Engineer: The target is the pyocin activator protein PrtN from Rhodobacterales.

Target sequence: MNTAIMMMAMYNAQAIIDSEKVAQDWFELSVGKFHEKIRAGQIKLPLVLIEEESQKCAKGIHLIDFADYIDARHAAEKELKLMGH

Starting nanobody, numbered sequentially: EVQLVESGGGVVQPGRSLRLSCAASGFFISLFTMHWVRQAPGKGLEWIGNIDYDGNTNYNPSLKSLVTISRDDSTNTLYLQMNSLRAEDTAIYYCARGRLGVSSSPDLDNLGSWGKGTLVTVSS

A model of the two together, with the target as the first chain:
């Protein structure tokens, strides 16, 4: 099963997902804590702006970047298992 | 709206077997490590085991011969098979979803969303 296809089904094929929804659905973090971890480099996901003209800065994540993040996490864990950890 | 709902609990005689189910919604279980945990009356939480996204299972060494964890990705359901049940297996059994960004180790601090639990009573 392709991760991006599963995510398209979850998010009605939206190209950019609200970062608050990603934080809640996948990381179980508040959006503030989620953004903090991204800025610190602890979660390697690019944030993008959704609303350009507002002082309110809604943040999003490209679906493709998130699918790549999940696949990279799984591959890293699989590599550690193969090394006997 | 991540949800986990355990079922299959009840009263069972010692020596019998029982299979518990955990129906998941709001996410695909194949993308997470899924865990079973129990709590006996008056005791702390005891980790039973997990199944990771690759389908590999890990078990509490003290329970390894008595339990089997599996999942059905087409129904998004996690299972716990328990054999040779004893009175000390009386507990509330919970399923839980592992957190992303942490290891799939048995540390209970690595667990995110939990189900409400299903009670198993082993009584003659």

Analyst: All structures and binding effects here are predicted rather than measured, and may be mistaken.

Engineer: The first step gives the binder tyrosine in place of Leu31, phenylalanine in place of Leu100 and serine in place of Pro106. Does that compromise recognition of the target?

Analyst: No, predicted recognition improves, and this becomes the parent, the design later edits build on. Tyr31 keeps leucine's contacts with target Met6, Trp26 and His74, adds packing against Thr3, Ile70 and His74, and hydrogen-bonds to Thr3. Phe100 keeps target Trp26, Phe27 and Ile70 and also reaches Tyr69, Arg73 and His74. Position 106 makes no lasting contact. The rings probably cover this largely hydrophobic surface better, though no edit is isolated.

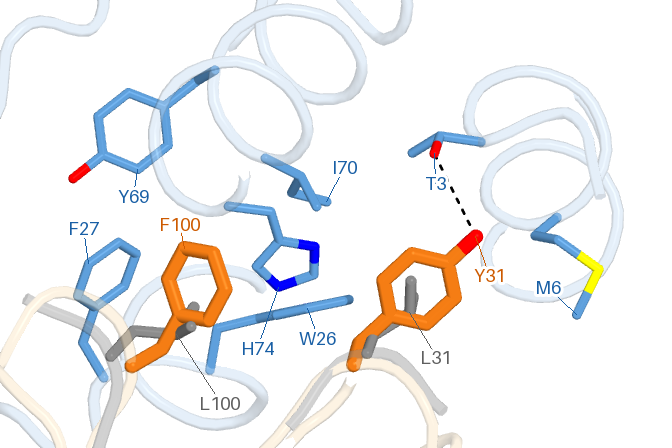
Tyrosine in place of Leu31 and phenylalanine in place of Leu100 near target Trp26 and Ile70, with old side chains gray, new ones orange and target residues blue. Only one of the repeated predictions is pictured each time, with dashes for its possible hydrogen bonds; only those that persist from model to model count as bonds in the text.

Engineer: Do phenylalanine in place of Tyr31 and isoleucine in place of Arg97 make the association less stable?

Analyst: Yes, it is predicted to be far less stable, and no reliable pose emerges. Isoleucine cannot reproduce Arg97's salt bridge to target Glu28 or hydrogen bond to the Asp25 backbone, and phenylalanine lacks tyrosine's hydroxyl. Either edit could contribute.

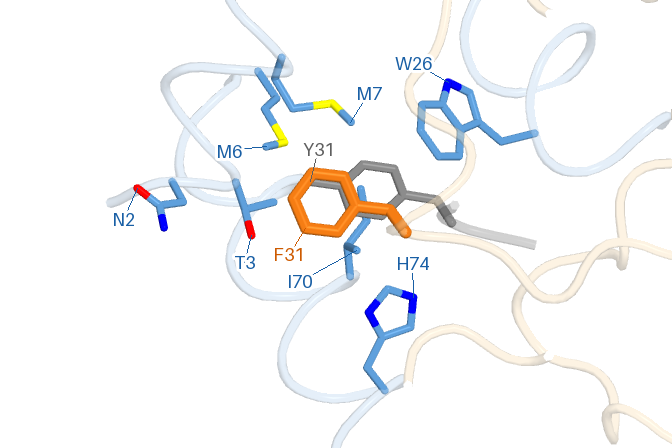
Phenylalanine in place of Tyr31, near target Thr3, Met6 and Trp26.

Engineer: Could proline in place of Phe100 cost the binder some grip?

Analyst: Yes, the modelled grip loosens sharply, with no dependable placement. Proline likely forfeits the ring's broad packing and constrains the CDR3 backbone.

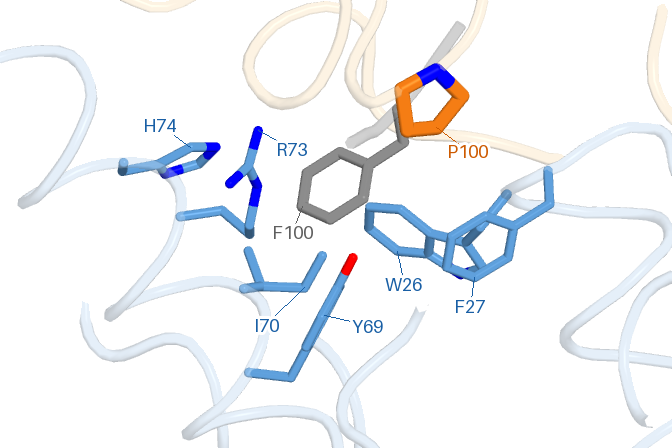
Proline in place of Phe100, near target Trp26, Phe27 and Tyr69.

Engineer: Does aspartate in place of Asn56 compromise recognition?

Analyst: No, computed recognition improves, and the edit is kept. Asn56, in CDR2, has no regular partner, whereas the negatively charged aspartate forms a salt bridge with target Lys81, the likely source of the gain.

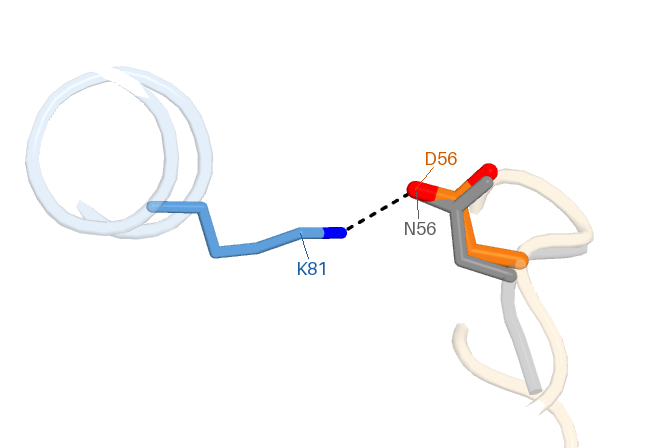
Aspartate in place of Asn56, beside target Lys81.

Engineer: Does leucine in place of both Phe32 and Phe100 destabilize the association?

Analyst: No, predicted stability is about the same, so the parent stays. Leu32 still touches target Trp26. Leu100 keeps a backbone hydrogen bond to that residue, and trades target Ile70, Arg73 and His74 for Phe66. Binder Tyr31 loses its bond to Thr3 and Tyr53 its contact with Glu77, but Arg97 and Arg99 gain packing around target Glu28, perhaps compensating.

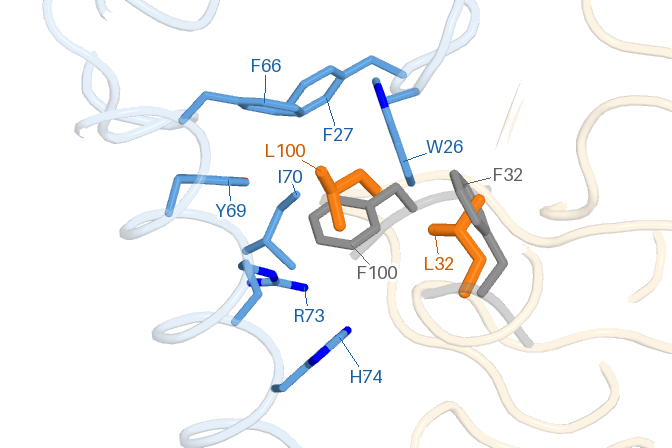
Leucine in place of Phe32 and Phe100, near target Trp26, Phe27 and Phe66.

Engineer: Could glutamine in place of the binder's Phe27 and alanine in place of Phe32 loosen its grip?

Analyst: Yes, the expected grip is far looser, with no convincing pose. Binder Phe27 only grazes target Met10, while Phe32 rests against Trp26. Alanine may be too small for that job, or the pair may disturb the shape of CDR1.

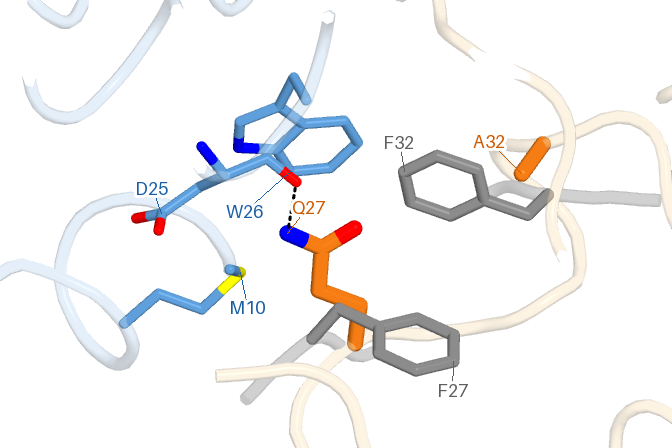
Glutamine in place of binder Phe27 and alanine in place of Phe32, near target Met10 and Trp26.

Engineer: Does leucine in place of Tyr31, on its own, compromise recognition?

Analyst: Yes, predicted recognition suffers. Leucine retains target Met6, Trp26 and His74 but gives up Thr3 and Ile70. Binder Tyr53 and Phe100 also lose touch with Glu77 and His74, respectively. This reversal isolates a benefit of tyrosine, probably from its longer reach.

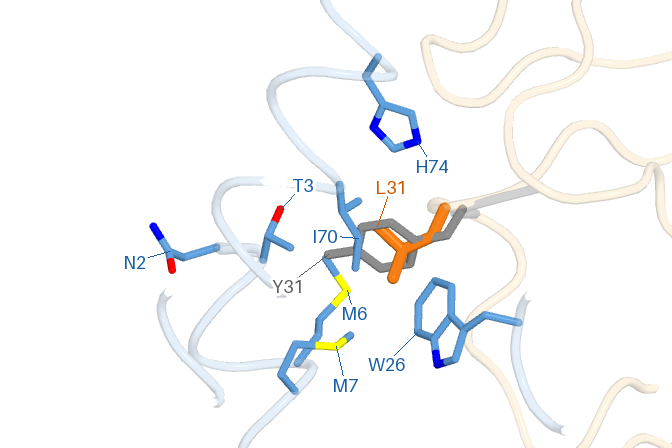
Leucine in place of Tyr31, near target Thr3, Trp26 and Ile70.

Engineer: Do leucine in place of Tyr31, serine in place of Thr33 and proline in place of Phe100 make the association less stable?

Analyst: Yes, computed stability falls steeply, leaving no trustworthy pose. The leucine and proline each hurt alone, so this says little about serine.

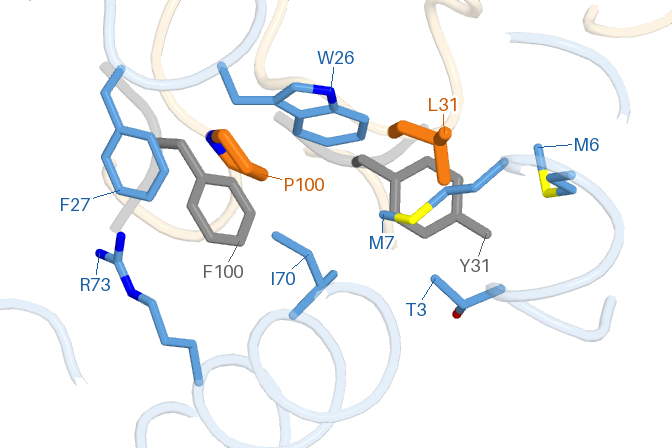
Leucine in place of Tyr31 and proline in place of Phe100, near target Met6, Trp26 and Ile70.

Engineer: Could alanine in place of Gly98 and glutamate in place of Val102 cost some grip?

Analyst: No, the modelled grip tightens, and both join the parent. Neither position steadily touches the target before or after, but nearby binder Arg99 now lies against target Phe27 and Glu28. The effect may be indirect, through the conformation of CDR3.

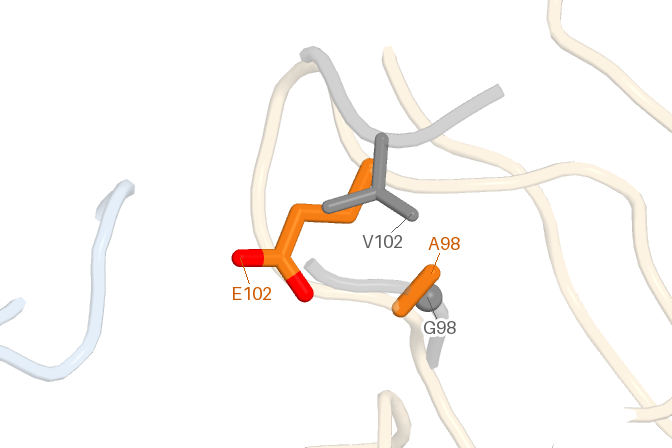
Alanine in place of Gly98 and glutamate in place of Val102, with no target residue close enough to draw.

Engineer: Does tryptophan in place of Tyr31 compromise recognition?

Analyst: Yes, predicted recognition is badly compromised. Tryptophan keeps most contacts and adds target Met7, but loses the packing and hydrogen bond at Thr3. Its bulk may fit poorly, though the contacts hardly explain so large a drop.

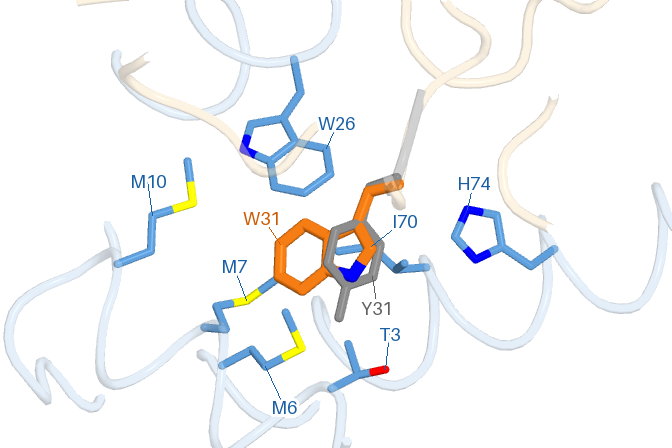
Tryptophan in place of Tyr31, near target Thr3, Met7 and Trp26.

Engineer: Does glycine in place of Ser105 destabilize the association?

Analyst: No, expected stability is about the same, and the parent is retained. Neither residue has a consistent partner on the target.

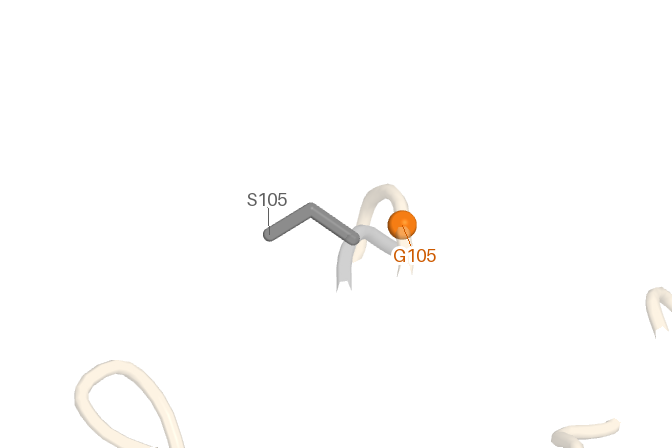
Glycine in place of Ser105, with no target residue near enough to show.

Engineer: Could leucine in place of both Tyr31 and Phe100, with asparagine in place of Asp56, weaken the grip?

Analyst: Yes, the predicted grip loosens greatly. Leu31 loses target Thr3 and Ile70, and Leu100 loses Trp26, Arg73 and His74. Binder positions 56 and 54 both give up salt bridges to target Lys81, and Arg99's packing disappears. The damage is probably shared between hydrophobic and charged contacts.

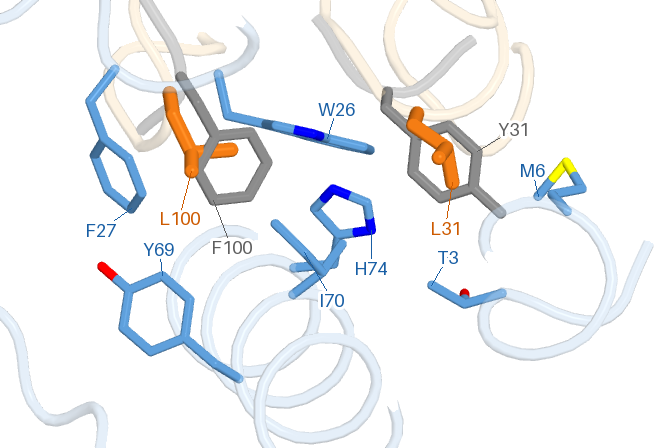
Leucine in place of Tyr31 and Phe100, near target Thr3, Trp26 and Tyr69.

Engineer: Do methionine in place of Phe32, glutamate in place of Asp56 and phenylalanine in place of Gly101 compromise recognition?

Analyst: Yes, computed recognition is far poorer, which the contacts do not explain. Met32 still meets target Trp26, and Glu56 still pairs with Lys81. Phe101 keeps the backbone bond to target Arg73 and adds Phe27, Lys37, Gln42 and Ile43. The loop might need glycine's flexibility, but any of these edits could be responsible.

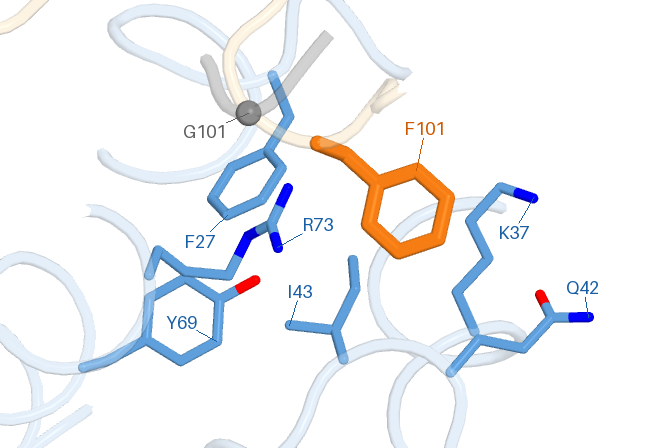
Phenylalanine in place of Gly101, near target Phe27, Lys37, Gln42 and Ile43.

Engineer: Do isoleucine in place of the binder's Gly26, serine in place of Thr33 and phenylalanine in place of Tyr53 make the association less stable?

Analyst: No, it is predicted to become more stable, and all three carry forward. Phe53 gives up tyrosine's hydrogen bond to the target His74 backbone, keeps packing against His74 and Glu77, and adds Lys78, whose long carbon chain may suit a nonpolar ring. Binder position 26 still only brushes Met10, and 33 stays without a steady contact. Credit cannot be assigned to one edit.

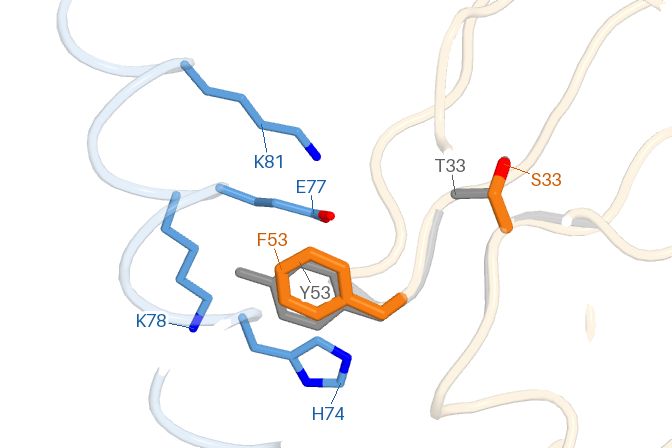
Phenylalanine in place of Tyr53 and serine in place of Thr33, with target His74, Glu77 and Lys78.

Engineer: Could asparagine in place of Arg97 and leucine in place of Arg99 cost some grip?

Analyst: Yes, the modelled grip is far weaker, and the binder's placement becomes uncertain. Both arginines sit by target Glu28 in the parent, so removing their positive charges plausibly undoes an anchor.

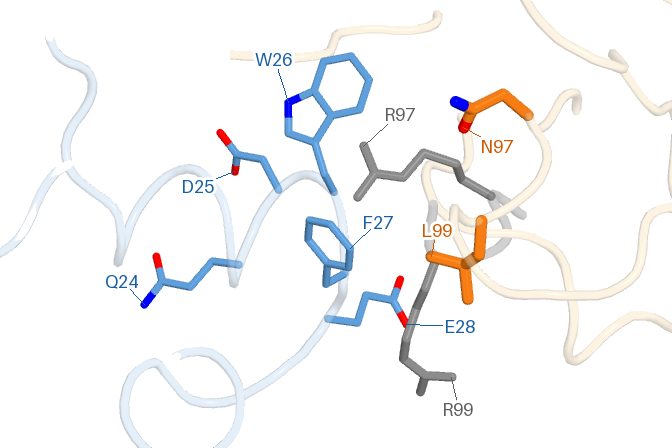
Asparagine in place of Arg97 and leucine in place of Arg99, near target Asp25, Phe27 and Glu28.

Engineer: Do arginine in place of Phe53, glutamine in place of Asp54 and tyrosine in place of Ser103 compromise recognition?

Analyst: Yes, predicted recognition drops heavily. Arg53 hydrogen-bonds to target Ile70 and His74 but leaves Glu77 and Lys78. Gln54 also bonds to His74 but cannot keep the Lys81 salt bridge, and Tyr103 reaches target Glu77. Meanwhile binder Tyr31 loses its hold on His74. The new contacts seem to displace more useful ones.

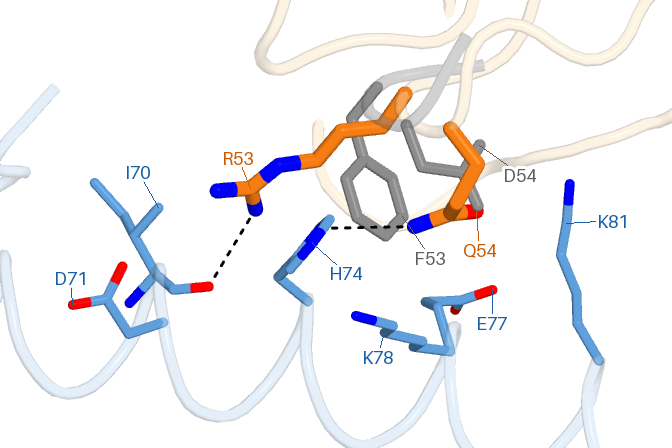
Arginine in place of Phe53 and glutamine in place of Asp54, near target Ile70, His74 and Lys81.

Engineer: Does tyrosine in place of Arg97 destabilize the association?

Analyst: Yes, computed stability is far lower, without a credible pose. This step isolates Arg97, and agrees with the isoleucine and asparagine steps in suggesting that target Asp25 and Glu28 need a long, positive partner.

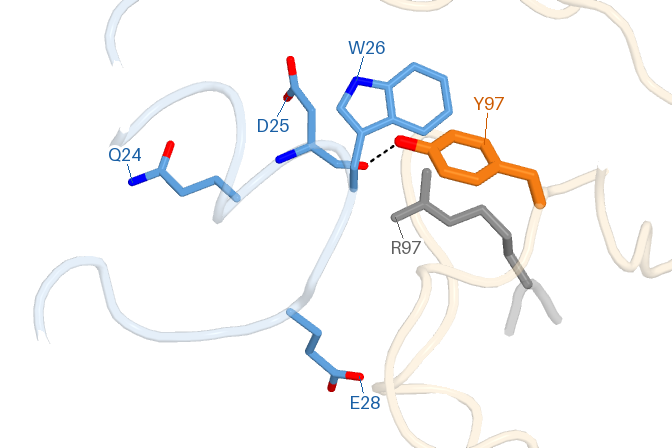
Tyrosine in place of Arg97, near target Asp25 and Glu28.

Engineer: Could glycine in place of Ile26, with leucine in place of both Tyr31 and Phe100, loosen the grip?

Analyst: Yes, the predicted grip loosens greatly. Position 26 skims target Met10 either way, but the leucines no longer reach target Thr3, Met7, Tyr69 or Arg73, and binder Arg99 loses its packing. New contacts from binder Val2 and Phe28 apparently cannot compensate.

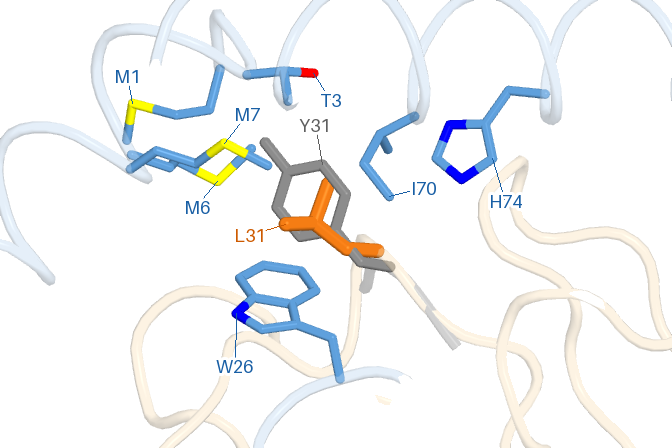
Leucine in place of Tyr31, near target Thr3, Met7 and Trp26.

Engineer: Which design is best overall?

Analyst: The parent that gains Ile26, Ser33 and Phe53, and also carries Tyr31, Asp56, Ala98, Phe100, Glu102 and Ser106. It is predicted to bind far better than the start, with moderate confidence in its interface.

Final sequence: EVQLVESGGGVVQPGRSLRLSCAASIFFISYFSMHWVRQAPGKGLEWIGNIDFDGDTNYNPSLKSLVTISRDDSTNTLYLQMNSLRAEDTAIYYCARARFGESSSSDLDNLGSWGKGTLVTVSS

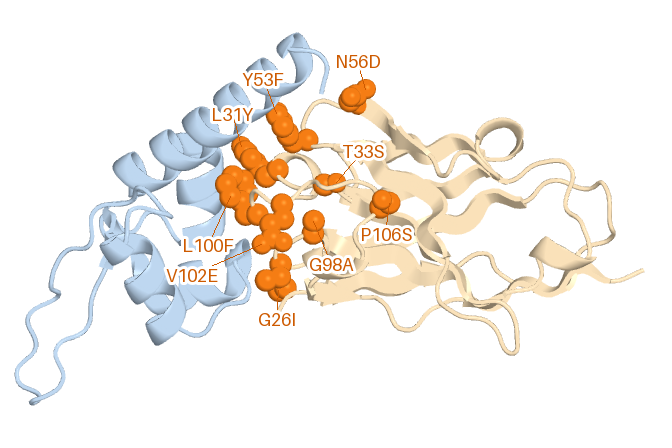
The whole final complex, with the target pale blue, the binder pale orange and side chains that differ from the start as orange spheres.

Engineer: What does this target want from a binder?

Analyst: The predictions favor aromatic rings over the target's hydrophobic patch around Trp26 and Ile70: tyrosine at binder position 31 and phenylalanine at 100, supported by a sizeable hydrophobic residue at 32, although leucines at 32 and 100 together are tolerated. They also favor matched charges, with Arg97 facing target Glu28 and aspartates at 52, 54 and 56 around target Lys81, plus a ring at 53 against the His74 helix. They disfavor leucine or tryptophan at 31, proline at 100 and replacing Arg97, and they do not reliably reward simply adding contacts.